# Shaping a minibinder against a DUF3168 protein

The target is a DUF3168 domain-containing protein from Gottschalkiaceae bacterium SANA.

Target sequence: MIKEIQGAIFQALSNDETLIRKVKSITDYLPGEEEQEFPFLVIGDLQFTPRNTFGSRGKEGSIALQVFSKYDGKLELMEIEAEIERILETVSVPALGFFNLEVEDELFSEDEKDQTFQLDLRCRVAGEG

The site spans a target helix, from K74 to E89, and a neighboring strand, from N100 to F108. Along the helix, nonpolar L75, M78 and A82 lie among charged residues, mostly glutamates. The strand adds more glutamates, along with V103 and F108.

The binder is a 63-residue minibinder that faces this site with its second and third helices.

Starting sequence: SLPPFEDPEDLFDEIIRRAGDDPAEAMRELLAYDYEHGISPDEAFELAQRLLRAVRERRRARR

Folding the sequences together gives this model.
């Protein structure tokens, strides 16, 4: 169940033609500095608290997404965030039936030394069984 | 591409007109404008937040 949701999110993001033109890589790990090409997206692990909201034993979870950019300011990150939100609306896992994905929290940060802007997204995962 | 606007409200209105209820399209338009003409980072962020709020509200109203 957890791997299916994470896998579905990863596939939806990685298969979207608009997003893959905008980001240089989508990975489930932070690339080494020499391999980083900006902008890039990192998909974290799904974490959850058990509830009866998925299948016969529903769950509520959270997944982190990180976006890194060298475009001056927040606009490139915000545009990529909007694309992510669009794509997340399309995600489904047949075994789960209906569930919702939505960006719950966002945090912008800046590494002035490297002139790198970062967006951390926390996406809520909730379904009904 | 959009021409330069002297009044930020004219830019806002034109992007809303083009994007309708699609937040990603609104941000594509704003990013393209900033890339071509330049907006100060703080003003760009405020405009982006206003655009997203307005377009998302339209999207919810149509659902």
């Amino acid at each position: 169940m957890i791997k299916e949701i994470q896998g579905a999110i990863f596939q939806a993001l990685s298969n979207d033609e608009t997003l893959i033109r905008k980001v240089k890589s989508i990975t489930d790990y932070l690339p080494g500095e020499e391999e980083q090409e900006f902008p890039f997206l990192v998909i974290g692990d799904l974490q959850f608290t058990p509830r009866n909201t998925f299948g016969s034993r529903g769950k509520e979870g959270s997944i982190a997404l990180q976006v890194f950019s060298k475009y001056d300011g927040k606009l490139e990150l915000m545009e990529i965030e909007a694309e992510i939100e669009r794509i997340l609306e399309t995600v489904s896992v047949p075994a789960l039936g209906f569930f919702n994905l939505e960006v719950e929290d966002e945090l912008f940060s800046e590494d002035e030394k490297d002139q790198t802007f970062q967006l951390d997204l926390r996406c809520r995962v909730a379904g009904e069984g | 591409s959009l021409p330069p606007f002297e009044d930020p409200e004219d830019l806002f209105d034109e992007i809303i007109r083009r994007a309708g209820d699609d937040p990603a399209e609104a941000m594509r338009e704003l990013l393209a404008y900033d890339y071509e003409h330049g907006i100060s980072p703080d003003e760009a962020f405020e405009l982006a937040q206003r655009l997203l709020r307005a377009v998302r509200e339209r999207r919810r109203a149509r659902r």

Every structure here is computed, and every verdict on binding comes from a predicted score for the interface, not a measurement. Each mutant is compared with the parent, the best design up to that point. Mutations always refer to binder residues.

## The binder's second and third helices

The first mutation is M27I, in the second helix, where methionine rests against the target's M78, E79 and A82. Predicted binding is stronger, and this mutant becomes the parent. Isoleucine keeps only the E79 contact in this model, so added contact does not explain the gain. A shorter, less flexible nonpolar side chain may simply fit more easily.

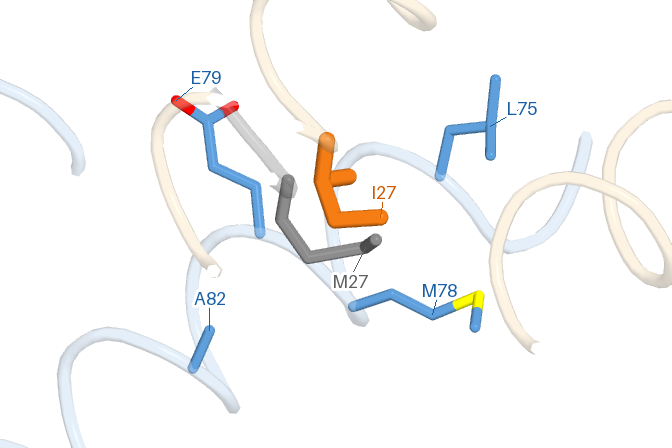
M27I beside target L75, M78, E79 and A82, with the old side chain gray, the new one orange and target residues blue, as in all the close-ups. Each close-up shows one of several predicted models, with close polar atoms joined by dashes; a bond that most other predictions lack is treated as absent in the text.

L47V shortens a third-helix leucine that makes no consistent contact with the target. The mutant is far inferior by the score and is dropped. Valine does not reach the target either. It is smaller and less suited to helices than leucine, so the cost may lie in the binder's own fold.

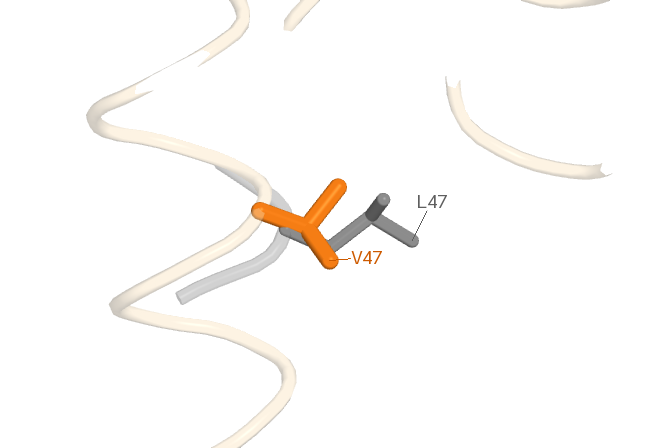
L47V, with no target residue near enough to draw.

The next mutant combines L31N, A44M, A48L and R59P. In the parent, L31 and A44 touch the target's L75, A48 touches M78, and R59 forms a salt bridge with E89. Predicted binding is much weaker, and the parent stays. The mutant cannot be placed reliably on the target. Crowding at the two alanine sites, a polar group beside L75 and a proline inside a helix are all plausible causes.

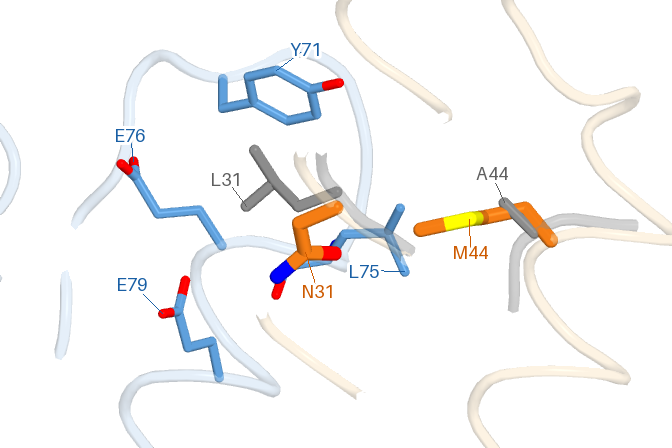
L31N and A44M, overlaid on the parent's pose, with target Y71, L75, E76 and E79.

Y35A removes a ring that has no lasting target contact in the parent, while Q49R replaces a glutamine that grazes the target's M78. Predicted binding is improved, and both mutations are carried forward. A35 stays clear of the target, R49 lies against M78, and the binder's R60 gains a hydrogen bond to the backbone of E104. Arginine plausibly offers a long nonpolar stem to the methionine and a positive charge to an acidic surface, though its effect is not separated from that of Y35A.

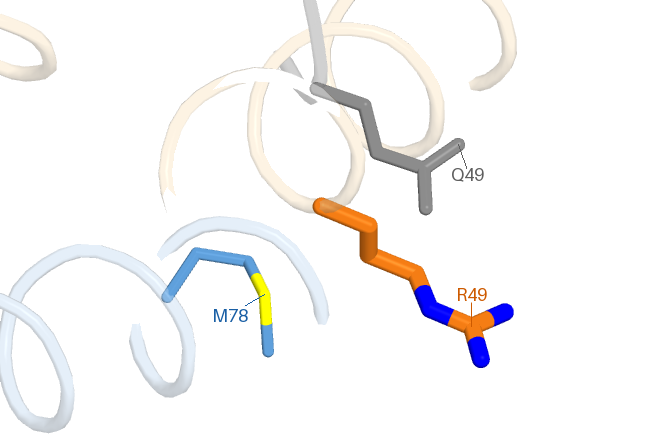
Q49R with target M78.

## Around the target's M78 and A82

A44I and L52V come together. A44 only brushes the target's L75, whereas L52 sits against M78, E81 and A82. This pair sharply reduces predicted binding and is not kept. I44 reaches M78, but V52 gives up the leucine's contacts and merely skims E106. The binder also loses its D42 salt bridge to K74 and its R60 hydrogen bond to E104. Valine may be too short for this site, and isoleucine may also shift the helix.

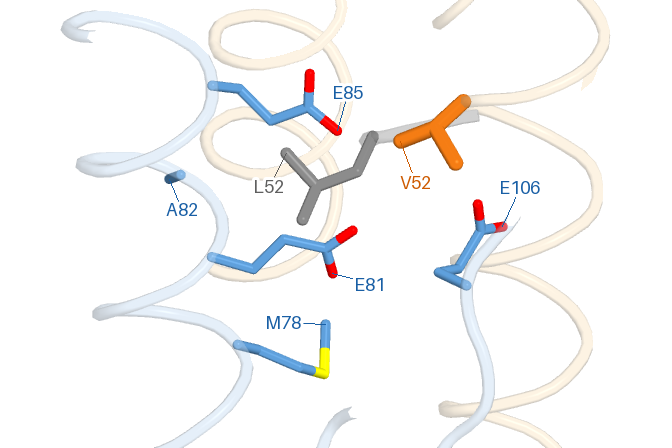
L52V with target M78, E81, A82, E85 and E106.

Now consider P23S, A44P, L52F and R59K. The binder's P23 contacts A82, E85 and R86, while A44 and L52 sit as just described. R59 pairs with E89 and hydrogen-bonds to the backbone of E85. By the score the mutant is far inferior, so the parent stands.

S23 retains only A82, and P44 makes glancing contact with K74 and M78. F52 trades M78 for E85, and K59 keeps the salt bridge without the backbone bond. The nonpolar fit probably suffers, since the binder's I27 also moves from E79 and A82 to M78, but no single mutation can be blamed.

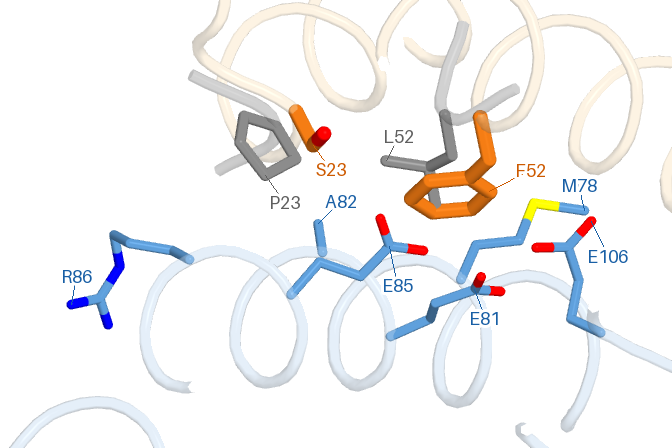
L52F and P23S with target M78, E81, A82, E85, R86 and E106.

F45W enlarges a ring that lies against the target's K74, M78 and F108, and R53Q neutralizes an arginine paired with E106. Predicted binding is weaker, and neither is retained. W45 touches the same residues as phenylalanine, but Q53 leaves the target, and the binder's R49 and L52 both lose M78. The missing salt bridge could account for the drop, as could a larger ring displacing its neighbors.

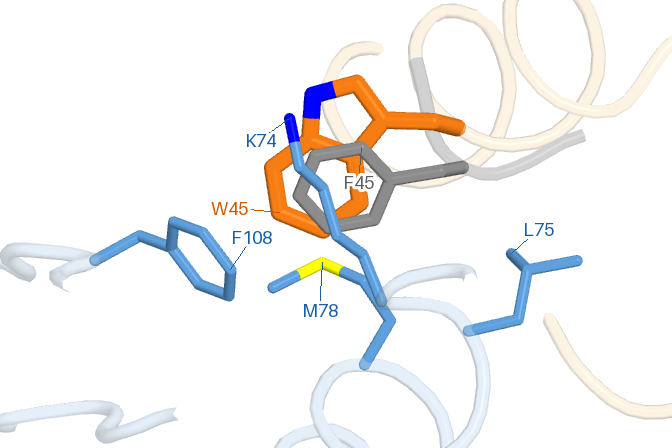
F45W with target K74, L75, M78 and F108.

F45W appears again, with P23A, L52S and R60I. These alter the proline at the target's A82, E85 and R86, the ring and leucine around M78, and an arginine that pairs with E102 and hydrogen-bonds to the backbone of V103 and E104. Predicted binding falls steeply, and the set is discarded. No trustworthy bound arrangement emerges. Serine supplies little nonpolar surface and isoleucine cannot make arginine's polar bonds, so several anchors probably fail together.

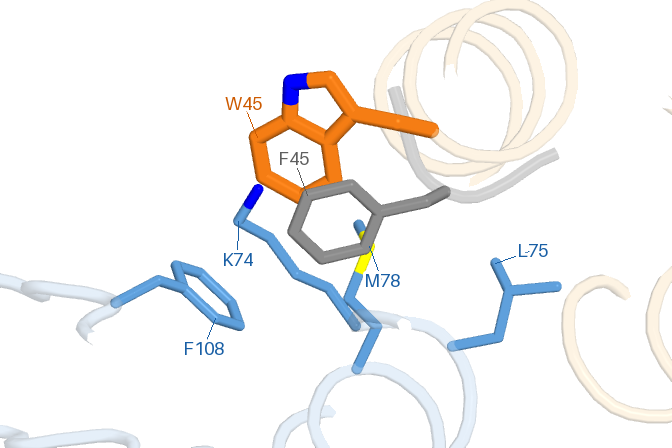
F45W, in the mutant that also carries P23A, L52S and R60I, with target K74, L75, M78 and F108.

## The start of the second helix and outlying positions

The next mutant carries P4Y, F5I, A24V and P41E. Of the old residues, only A24 contacts the target, at R86. This mutant is superior by the score and becomes the parent with all four mutations.

V24 touches A82, E83 and R86, while Y4 and I5 remain off the target. E41 lies near the target's D72, a like-charge pairing that should be unfavorable. Elsewhere, the binder's A44 settles against L75 as L31 leaves it, and R53 lies closer along E106. Valine filling space beside A82 is an attractive explanation, but it is not tested alone.

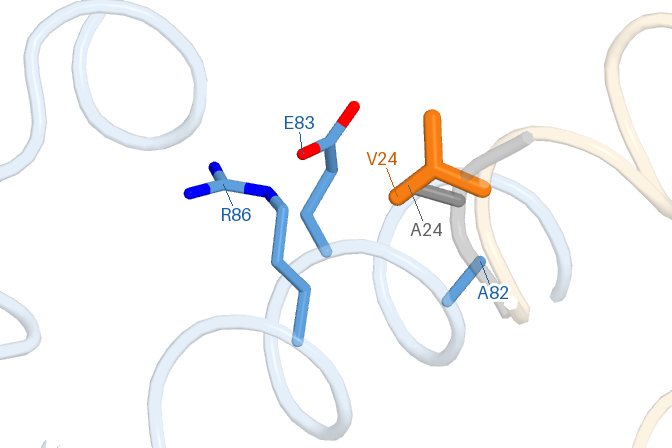
A24V with target A82, E83 and R86.

L2I, A35R, R50E and V55A all change residues with no regular target contact. Predicted binding is essentially unchanged, and the parent is kept. The new side chains also stay off the target. The binder's R59 swaps its backbone bond to E85 for a salt bridge, and R62 loses its pairing with E89. These positions appear tolerant, although opposing effects could cancel.

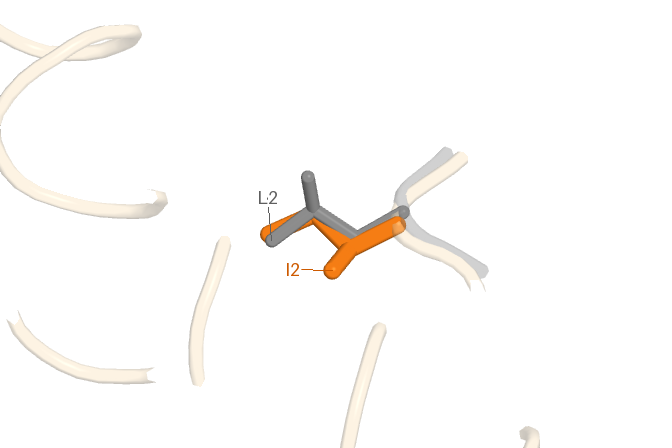
L2I, with no target residue within drawing range.

P23V, on its own, replaces the proline that meets the target's A82, E85 and R86. Predicted binding is reduced, so proline stays. Valine touches only A82, and the binder loses both the R59 bond to the backbone of E85 and the R62 salt bridge to E89. Proline's compact, rigid ring probably seats the start of this helix in a way that also positions the neighboring one.

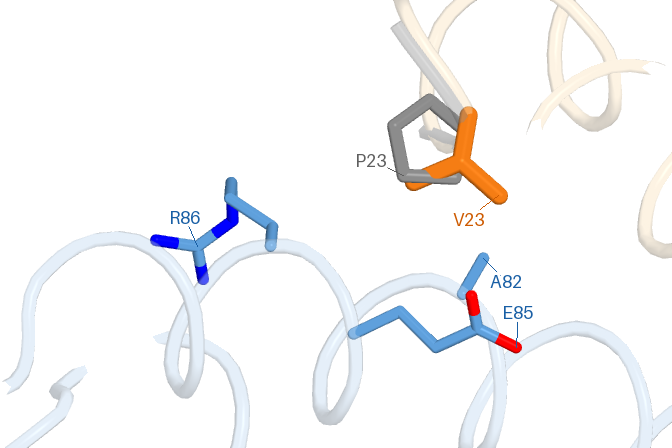
P23V with target A82, E85 and R86.

I27D and R53E introduce two negative charges. In the parent, I27 contacts the target's E79 and A82, and R53 lies along E106 and pairs with it. The result is much weaker predicted binding, and the pair is rejected. The model finds no dependable placement for this mutant. Repulsion is a likely reason, since each new carboxylate would face a target glutamate.

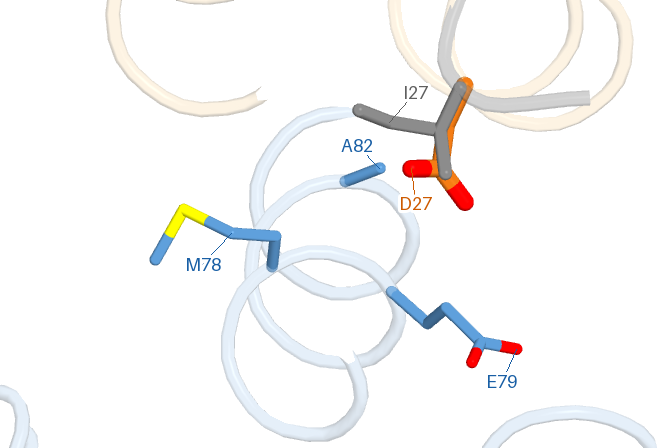
I27D, superimposed on the parent's pose, with target M78, E79 and A82.

P23L and V24A change adjacent residues that together cover the target's A82, E83, E85 and R86. The mutant proves far inferior by the score and is set aside. L23 holds A82 and E85 but misses R86, and A24 hardly reaches A82 and E83. The same R59 and R62 bonds disappear as with P23V. This supports a role for the proline, and the larger drop is consistent with V24 contributing too.

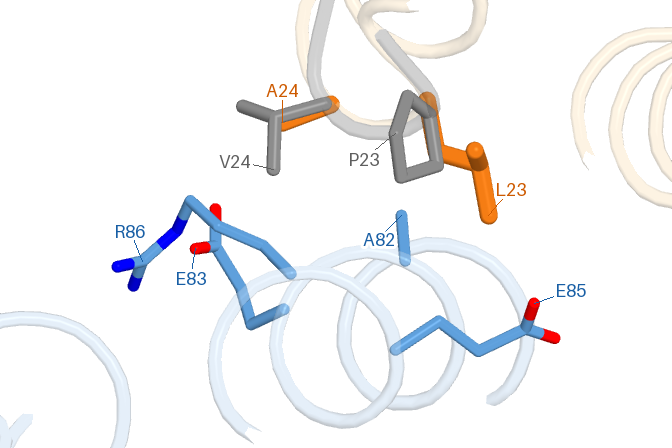
P23L and V24A with target A82, E83, E85 and R86.

## The acidic strand and the flanks of the site

V24F, I27L, R60I and R63M span both helices and the tail. V24 and I27 flank the target's A82, R60 bonds to the strand from E102 to E104, and R63 lightly brushes N100 and L101. Predicted binding is greatly reduced, leaving the parent in place. The mutant's position on the target is uncertain, so its contacts cannot be read. Phenylalanine may be too bulky near A82, and R60I again removes the means of bonding to the strand.

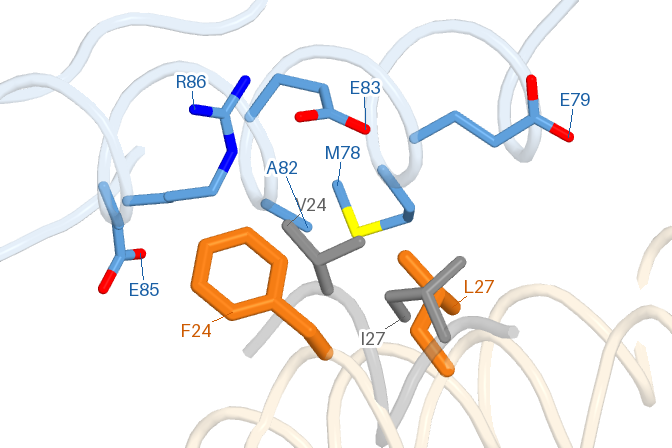
V24F and I27L with target M78, E79, A82, E83, E85 and R86.

R56M replaces an arginine that forms salt bridges with the target's E81, E85 and E106 and rests on V103. With methionine, predicted binding is weaker, and the mutation is dropped. M56 touches E85 and E89 but cannot pair with their charges, and the binder's P23 loses A82 and E85. A new salt bridge from R49 to E106 does not make up the difference. This single mutation suggests that the glutamate cluster needs a positive charge as well as a long side chain.

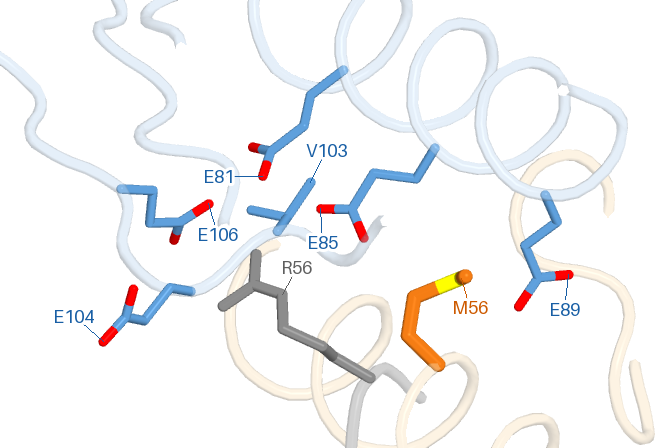
R56M with target E81, E85, E89, V103, E104 and E106.

E25L changes a second-helix glutamate that does not engage the target. Predicted binding stays about level, and the parent is retained. Leucine makes no contact either, and the binder's P23 loses R86 at no clear cost. Removing a negative charge seems to offer little when it does not face the site.

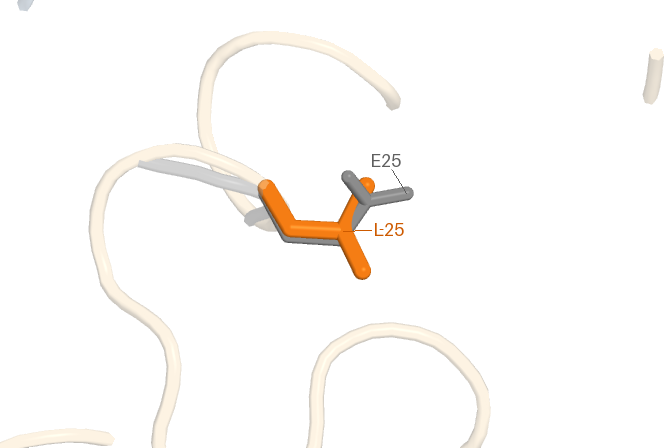
E25L, with no target residue close enough to show.

Another mutant joins V24N, A44P, F45Y and R60L. The parent uses V24 at the target's A82, E83 and R86, A44 at L75, F45 at K74, M78 and F108, and R60 along the strand. Predicted binding is far weaker, and none is carried forward. No convincing complex is obtained. Polar groups at nonpolar contacts, a proline in the third helix and the loss of R60 could each contribute. Every mutant lacking R60 lacks a reliable placement, though each has other changes too.

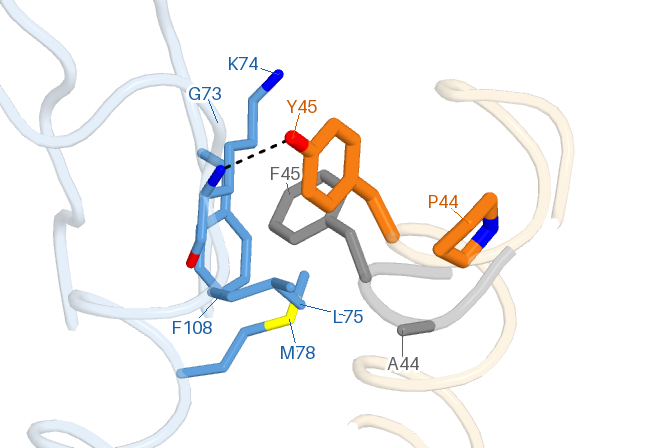
F45Y and A44P with target G73, K74, L75, M78 and F108.

D42E lengthens an aspartate paired with the target's K74, and L52Y puts a ring in place of the leucine at M78, E81 and A82. The score puts this mutant far below the parent, which is kept. E42 loses the salt bridge and only grazes K74. Y52 keeps the leucine's contacts and adds a hydrogen bond to E85, but the binder's P23 loses A82, E85 and R86. The ring may push the proline away, in which case a new hydrogen bond comes at the expense of the surrounding fit.

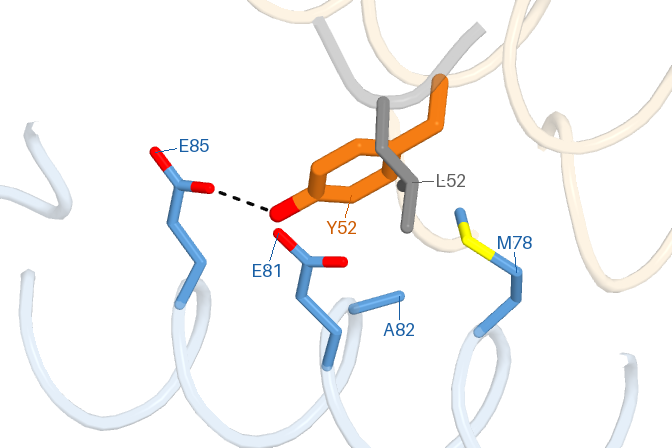
L52Y with target M78, E81, A82 and E85.

## The whole interface

The best design carries P4Y, F5I, A24V, M27I, Y35A, P41E and Q49R. Its predicted binding is much stronger than that of the starting design, and its interface is modelled with confidence.

Final sequence: SLPYIEDPEDLFDEIIRRAGDDPVEAIRELLAYDAEHGISEDEAFELARRLLRAVRERRRARR

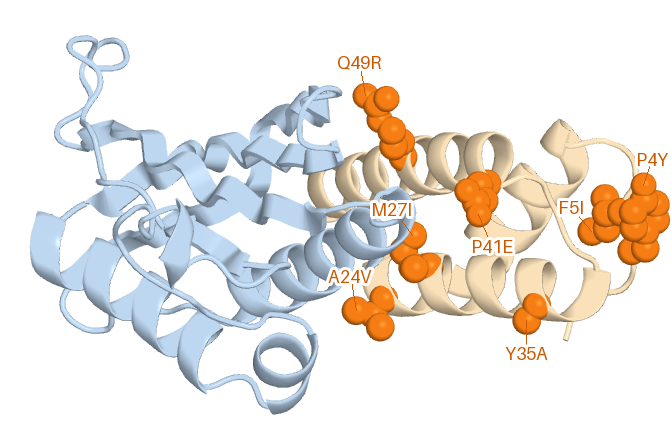
The final complex, with the target pale blue, the binder pale orange and side chains that differ from the start shown as orange spheres.

The predictions favor closely fitted nonpolar side chains along the target helix. Around the target's A82, that means proline at binder position 23, valine at 24 and isoleucine at 27. Around L75 and M78, it means small alanines at 44 and 48, phenylalanine at 45 and leucine at 52. Positions 23 and 27 are supported by single mutations, while the others are inferred from combinations.

They also favor positive charge facing the target's glutamates. The binder's R56 has the clearest support, bridging E81, E85 and E106. R53 pairs with E106, R60 holds E102 and the strand backbone, and R59 and R62 meet E89. The long stem of R49 covers M78, and a short acidic side chain, D42, complements K74.

By these predictions, a designer should avoid acidic residues opposite the glutamates, neutral replacements for the interface arginines, prolines within the third helix, and either larger or smaller residues at 52. Positions away from the target often tolerate change, but L47 is best kept, as even valine there greatly weakens predicted binding.